The target was phenolic acid decarboxylase.

Target sequence: MENFIGSHMIYTYENGWEYEIYIKNDHTIDYRIHSGMVAGRWVRDQEVNIVKLTEGVYKVSWTEPTGTDVSLNFMPNEKRMHGIIFFPKWVHEHPEITVCYQNDHIDLMEESREKYETYPKYVVPEFAEITFLKNEGVDNEEVISKAPYEGMTDDIRAGRL

Starting minibinder sequence: MSERVRELRRLIDELAREAGFTDDERDRLLETYLSAFEKGADERYFEFAIRRLREALEAARRR

All structures and binding effects described here came from computed models of the complex, and none was measured.

## Variant 1: K39Y + R52K

In the starting binder, Lys39 on helix 2 lay against target Tyr101 and formed a salt bridge with Asp104. Arg52 on helix 3 hydrogen-bonded to the backbone of target Gly36 and Met37 and touched Ala39. The variant's predicted interaction gained strength over the starting design, and it became the parent.

Tyr39 packed against target Trp42 and Tyr101, hydrogen-bonded to Asp104 and made a backbone-to-backbone hydrogen bond with Ala147, while Lys52 retained only the Gly36 bond. Tyrosine plausibly suited this site by offering a ring to the aromatic residues and a hydroxyl to the acid, although neither change was tested alone.

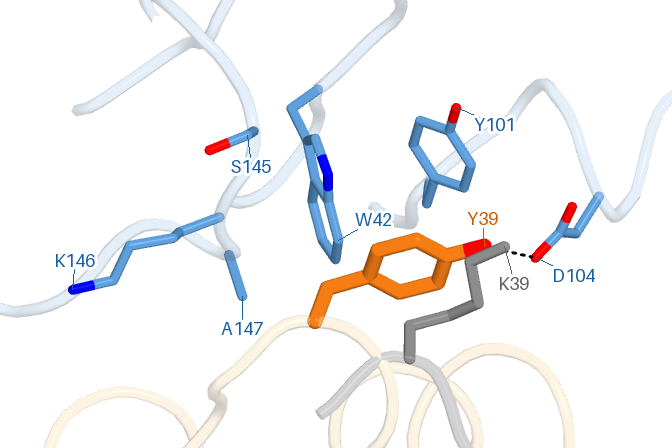
K39Y beside target Trp42, Tyr101, Asp104 and Ala147, with the old side chain gray, the new one orange and target residues blue. The close-ups each come from a single predicted structure, whose polar contacts are dashed; the text counts only contacts that most of the models share.

## Variant 2: E25D + L53F

Binder Glu25 on helix 2 formed a salt bridge with target Lys115, and Leu53 on helix 3 grazed target Glu96. In the model, the variant engaged the target far less strongly than the parent did.

Asp25 kept the salt bridge and Phe53 packed against Glu96, but binder Tyr39 lost its backbone bond to target Ala147. The shorter acid or bulkier ring may have shifted the helices, though these modest differences did not explain so large a decline.

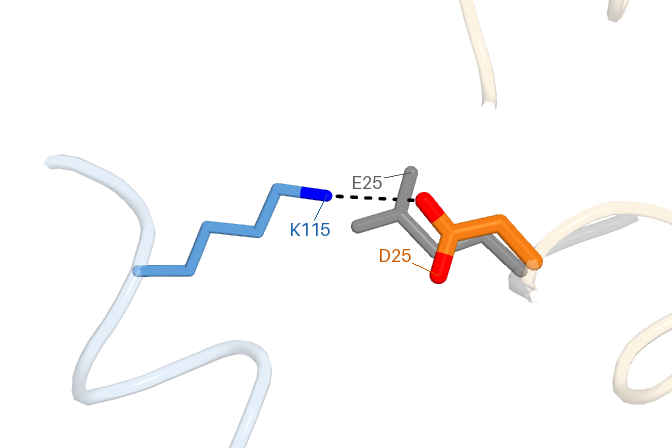
E25D beside target Lys115.

## Variant 3: R28N + R44P

Binder Arg28 on helix 2 rested against target Leu108 and paired with Glu111, while Arg44, early in helix 3, lay against target Tyr149. Predicted binding was severely impaired.

The complex could not be modelled with confidence. Asparagine lacks the reach and charge needed for the salt bridge, and proline can distort a helix, so either change could have been responsible.

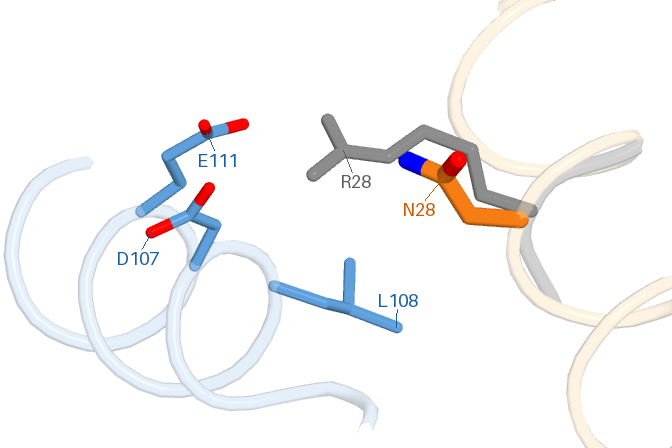
R28N, with the variant laid onto the parent's pose, near target Asp107, Leu108 and Glu111.

## Variant 4: E31V + K52N

Binder Glu31 on helix 2 made only marginal contact with target His105, and Lys52 hydrogen-bonded to the backbone of target Gly36. The computed interaction lost much of its strength against the parent.

Val31 remained peripheral, and Asn52 bonded instead to the backbone of target Ala39. A long, positive side chain may have been better able to reach the loop around Gly36. Valine's low helix propensity offered another possible explanation.

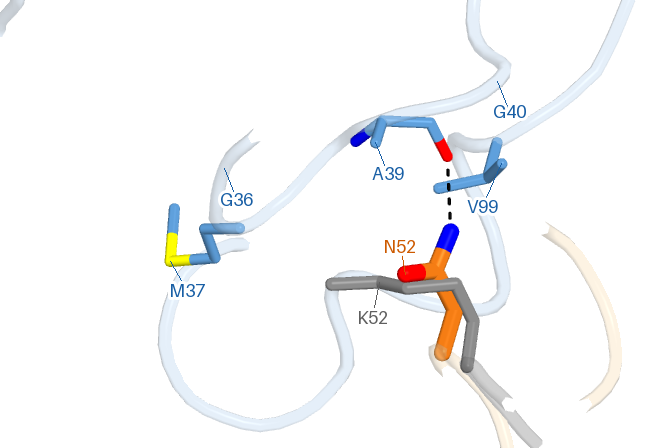
K52N near target Gly36, Met37, Ala39, Gly40 and Val99.

## Variant 5: E31M + Y39M

Binder Glu31 skirted target His105, whereas Tyr39 contacted target Trp42, Tyr101, Asp104 and Ala147. The variant was predicted to engage the target much less strongly than the parent.

Met31 stayed at the margin. Met39 still packed against both aromatic residues but made neither hydrogen bond, suggesting that hydrophobic contact alone was insufficient there. Glu31 had now been replaced in two unfavorable variants, however, so its loss could also have mattered.

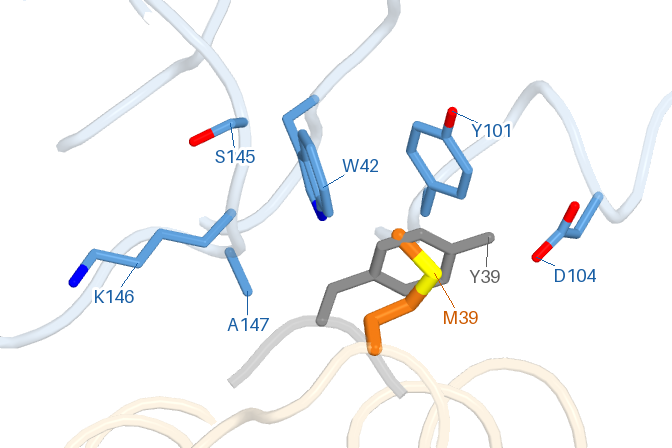
Y39M beside target Trp42, Tyr101, Asp104 and Ala147.

## Variant 6: E25V + Y45F

Binder Glu25 paired with target Lys115, and Tyr45 on helix 3 rested against target Ala147. Modelled binding was greatly impaired.

Val25 only brushed target Ile97 and Tyr116, while Phe45 preserved the Ala147 contact. Binder Tyr33 and Tyr39 also lost their hydrogen bonds to the target backbone. Removing the salt bridge may have loosened helix 2, although a role for the missing Tyr45 hydroxyl could not be excluded.

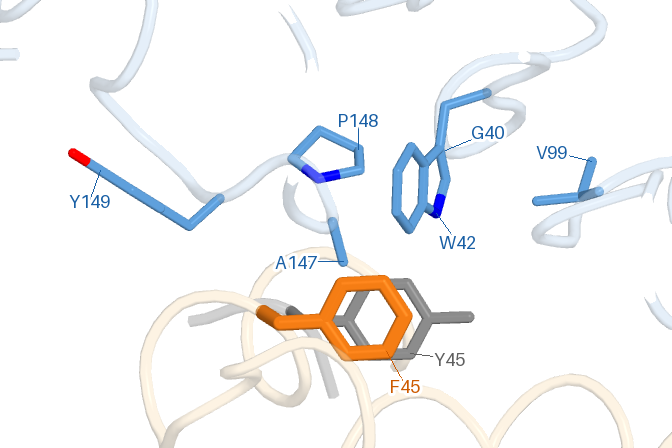
Y45F near target Trp42, Val99, Ala147, Pro148 and Tyr149.

## Variant 7: F21I + L29Y

Phe21, in the binder's first loop, lightly touched target His94, Glu96, Ile97 and Tyr116. Leu29 on helix 2 packed against target Ile97. The predicted interaction fell far below the strength of the parent's.

No reliable binding arrangement emerged. Tyrosine may have been too large for the space beside Ile97, or replacing Phe21 may have disturbed the binder's own packing.

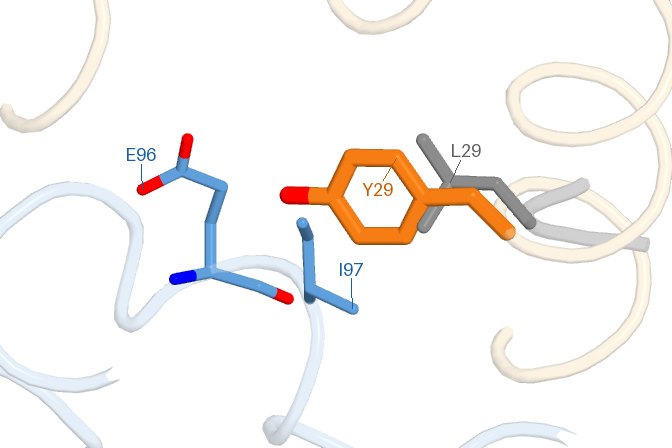
L29Y near target Glu96 and Ile97.

## Variant 8: Y39E + K52R

Binder Tyr39 packed against target Trp42 and Tyr101 and bonded to Asp104 and Ala147, while Lys52 bonded to the backbone of target Gly36. The modelled variant engaged the target less strongly than the parent did.

Arg52 kept the Gly36 bond and regained its contact with target Ala39, but Glu39 made no lasting contact. Losing the ring and bringing a negative charge toward target Asp104 seemed the likelier cause.

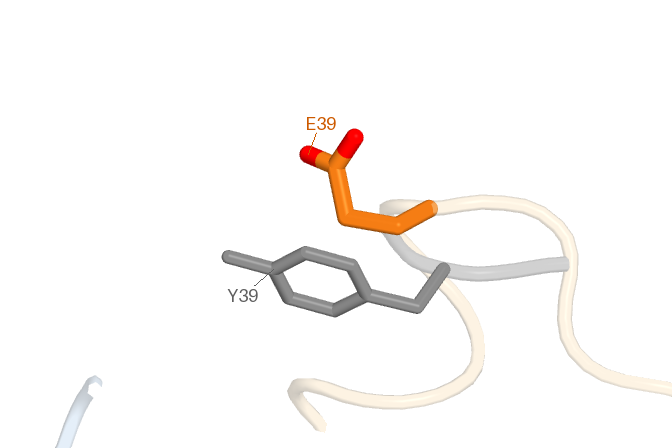
Y39E, with the parent laid onto the variant's pose and no target residue close enough to be drawn.

## Variant 9: R44M + R63H

Binder Arg44 lay against target Tyr149, and the C-terminal Arg63 against target Glu93. Binding was predicted to be strongly impaired.

The model gave no dependable placement of the binder. Both changes removed positive charge near acidic parts of the target, around Glu150 and Glu93, which may have reduced the electrostatic attraction.

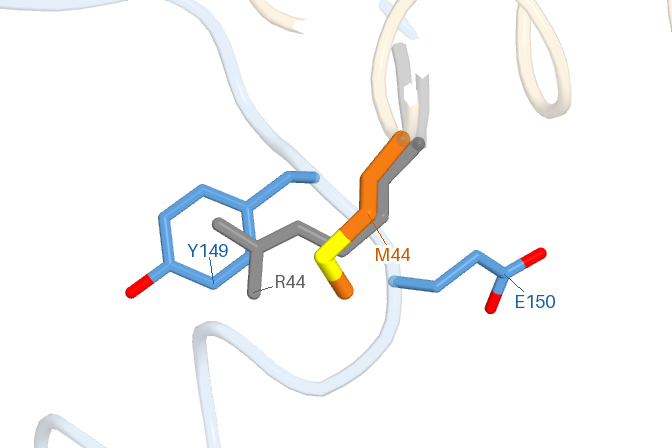
R44M near target Tyr149 and Glu150.

## Variant 10: L29Y + Y45F

In the parent, Leu29 contacted target Ile97 and Tyr45 contacted target Ala147. The variant's computed interaction was far weaker than the parent's.

Its position on the target was uncertain, as in the other variant carrying L29Y. Since Phe45 had been compatible with a defined complex in variant 6, crowding by Tyr29 was the more plausible cause.

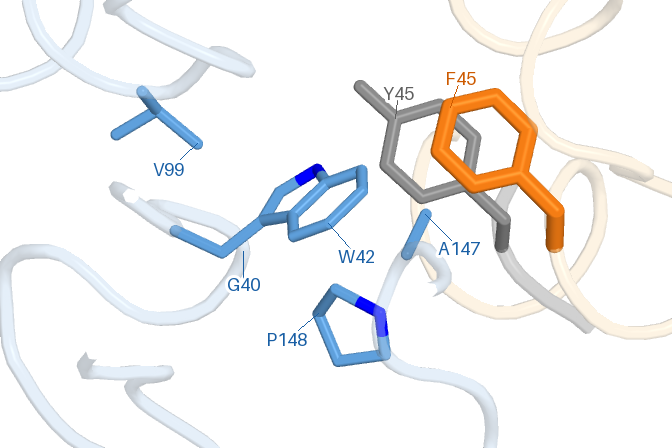
Y45F near target Gly40, Trp42, Val99, Ala147 and Pro148.

## Variant 11: Y39A + R51Q

Binder Tyr39 joined the target's Trp42 and Tyr101 patch to Asp104 and Ala147, and Arg51 on helix 3 formed a salt bridge with target Glu150. The variant was expected to engage the target less strongly than the parent.

Ala39 of the binder made no persistent contact, Gln51 scarcely reached Glu150, and Lys52 lost its bond to target Gly36. The decline probably reflected the loss of aromatic packing, charge pairing or both.

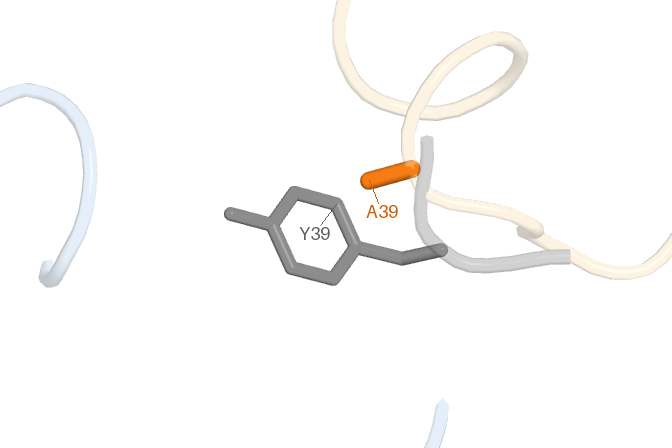
Y39A, with the parent superposed on the variant's pose and no target residue near enough to be drawn.

## Variant 12: E38W + R51H

Binder Glu38 on helix 2 sat near the similarly charged target Asp104, while Arg51 paired with target Glu150. Computed binding was heavily impaired.

Neither Trp38 nor His51 held a stable contact. Binder Arg44 gained a salt bridge with target Asp155, but Tyr39 lost its backbone bond. Any relief of repulsion at position 38 was apparently outweighed, perhaps because histidine, shorter and mostly neutral, could not replace arginine.

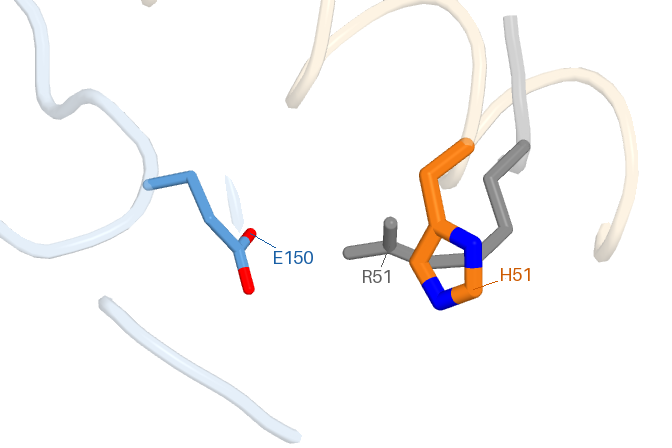
R51H near target Glu150.

## Variant 13: R44K + A56S

On binder helix 3, Arg44 packed against target Tyr149 and Ala56 against target Glu96. The predicted interaction lost strength relative to the parent.

Both replacements retained these contacts, but binder Leu29 separated from target Ile97 and Tyr39 lost its bond to Ala147. Arginine's flat guanidinium group may have suited Tyr149 better than lysine's amine, or serine may have slightly destabilized the helix.

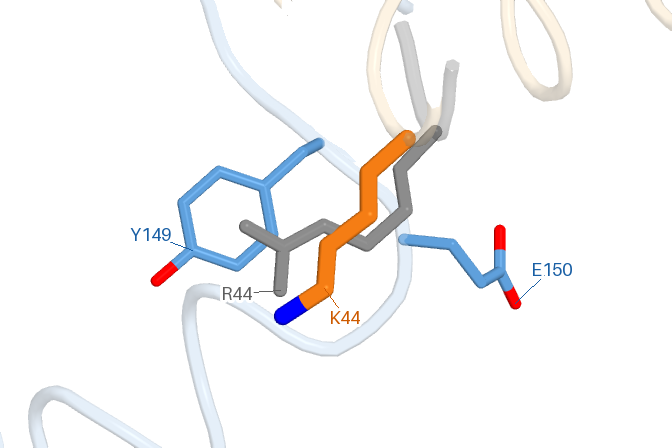
R44K beside target Tyr149 and Glu150.

## Variant 14: D42T + R63Q

Asp42, in the loop before binder helix 3, had no regular target partner, and Arg63 rested against target Glu93. In the prediction, the variant engaged the target far less strongly than the parent.

Neither new residue maintained a target contact. Arg63 may have provided useful attraction to Glu93, and Asp42 may have stabilized the start of its helix, but the contacts alone did not account for the size of the loss.

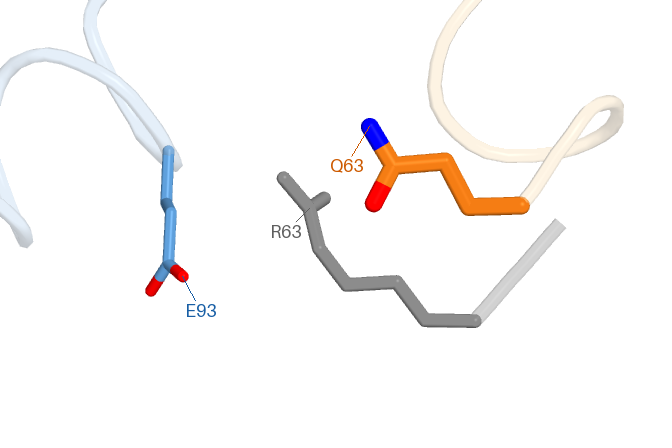
R63Q near target Glu93.

## Variant 15: E25R + R51A

Binder Glu25 and Arg51 formed salt bridges with target Lys115 and Glu150, respectively. Predicted binding was sharply impaired.

Arg25 packed against target Ile97 and Tyr116 and hydrogen-bonded to the latter, but placed a positive charge beside Lys115. Ala51 was out of contact. The added contacts apparently could not compensate for losing two complementary charge pairs.

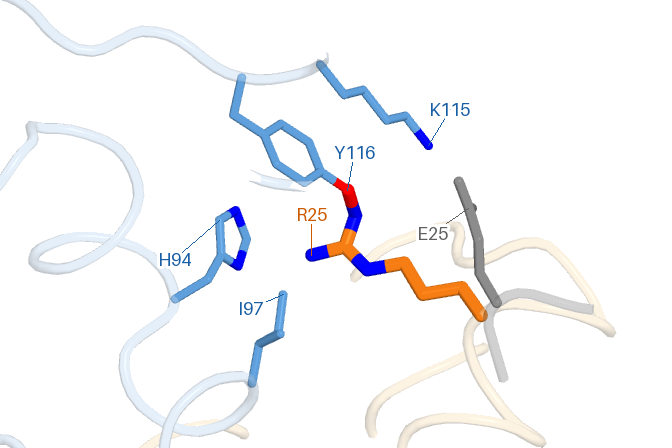
E25R near target His94, Ile97, Lys115 and Tyr116.

## Variant 16: L8V + A19R

Leu8 and Ala19 both lay on binder helix 1, and neither consistently touched the target. The modelled interaction gained strength over the parent, and both changes were carried forward.

Val8 remained out of contact, whereas Arg19 packed against and hydrogen-bonded to target His94 and formed a salt bridge with Glu96. Its length and charge probably extended the interface to a site that alanine could not reach, though an indirect effect of Val8 remained possible.

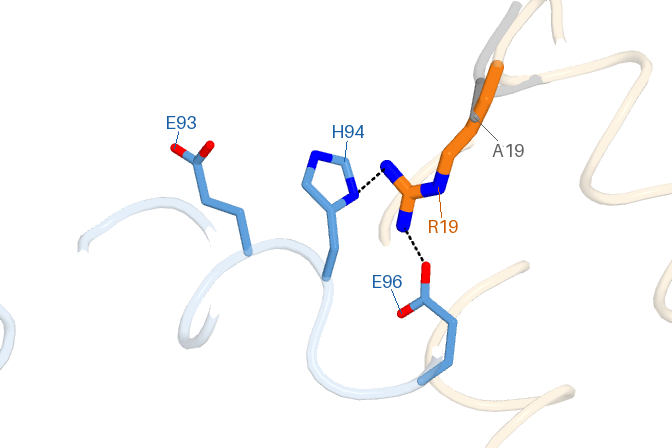
A19R beside target Glu93, His94 and Glu96.

## Variant 17: R4L + F48I

Binder Arg4 on helix 1 had no stable target contact. Phe48 on helix 3 packed against target His34, Ala39, Pro148 and Tyr149. The variant was predicted to engage the target more strongly than the parent, and replaced it.

Leu4 stayed clear of the target. Ile48 gave up His34, kept the other three contacts and added Glu150. The smaller, branched side chain may have let helix 3 settle more closely against the target loop, although its effect was not separated from that of R4L.

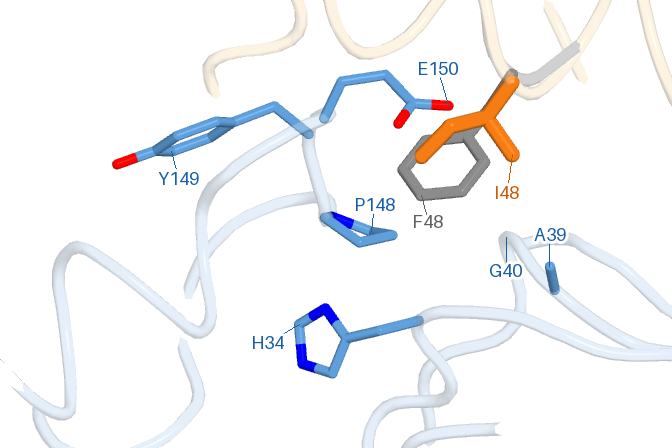
F48I near target His34, Ala39, Pro148, Tyr149 and Glu150.

## Variant 18: R44M + I48V

Binder Arg44 now packed against target Tyr149 and Glu150 and shared a backbone hydrogen bond with the latter. Ile48 contacted target Ala39, Pro148, Tyr149 and Glu150. Computed binding was greatly impaired.

Met44 kept the packing but lost the hydrogen bond, and Val48 touched only Glu150. Valine was probably too small to fill the site, while methionine removed a positive charge from an acidic neighborhood.

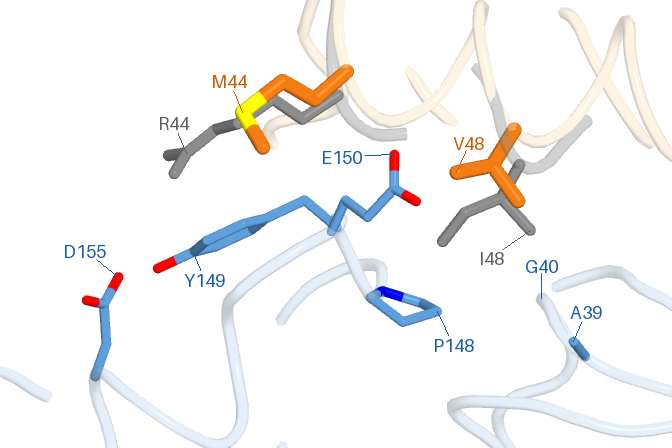
R44M + I48V near target Ala39, Pro148, Tyr149, Glu150 and Asp155.

## The final design and the target's preferences

Variant 17 was the best design overall, carrying R4L + L8V + A19R + K39Y + F48I + R52K. Its interface was modelled with confidence, and its predicted binding was far stronger than that of the starting design.

Final sequence: MSELVREVRRLIDELARERGFTDDERDRLLETYLSAFEYGADERYFEIAIRKLREALEAARRR

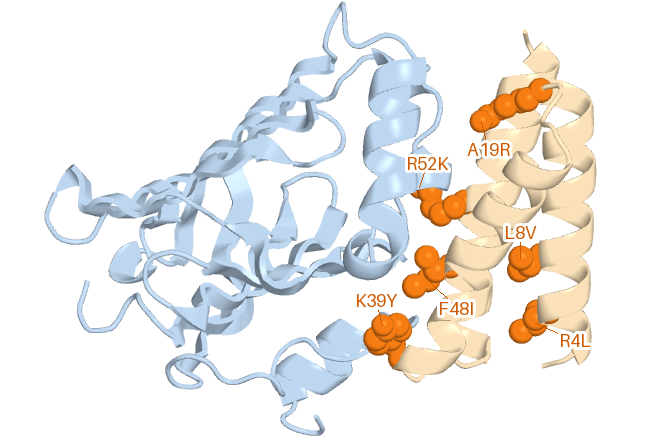
The whole final complex, with the target pale blue, the binder pale orange and the side chains that differ from the start shown as orange spheres.

Because changes were always made in pairs, preferences at single positions remained inferences. The predictions favored a tyrosine at binder position 39, combining aromatic packing against target Trp42 and Tyr101 with a hydrogen bond to Asp104. They also favored medium-sized hydrophobic residues, with Ile48 against target Ala39, Pro148 and Tyr149, and Leu29 against target Ile97. Binder Tyr33, Thr32 and Ser35, never varied, supplied further contacts with the target's Glu96 backbone, Cys100 and His105.

Around these contacts, the models favored long side chains of complementary charge: binder Arg19, Arg28 and Arg51 opposite target Glu96, Glu111 and Glu150, and binder Glu25 opposite target Lys115. Arginine was also preferred at position 44, beside target Tyr149, and binder Lys52 reached the backbone of target Gly36 and Met37.

The predictions argued against shortening, neutralizing or reversing these charged residues, removing the ring at position 39, placing tyrosine at 29 or shrinking 48 to valine. Variants replacing binder Tyr45, Glu31 or Arg63 also fared poorly, so the models favored retaining these residues even where their contacts appeared modest.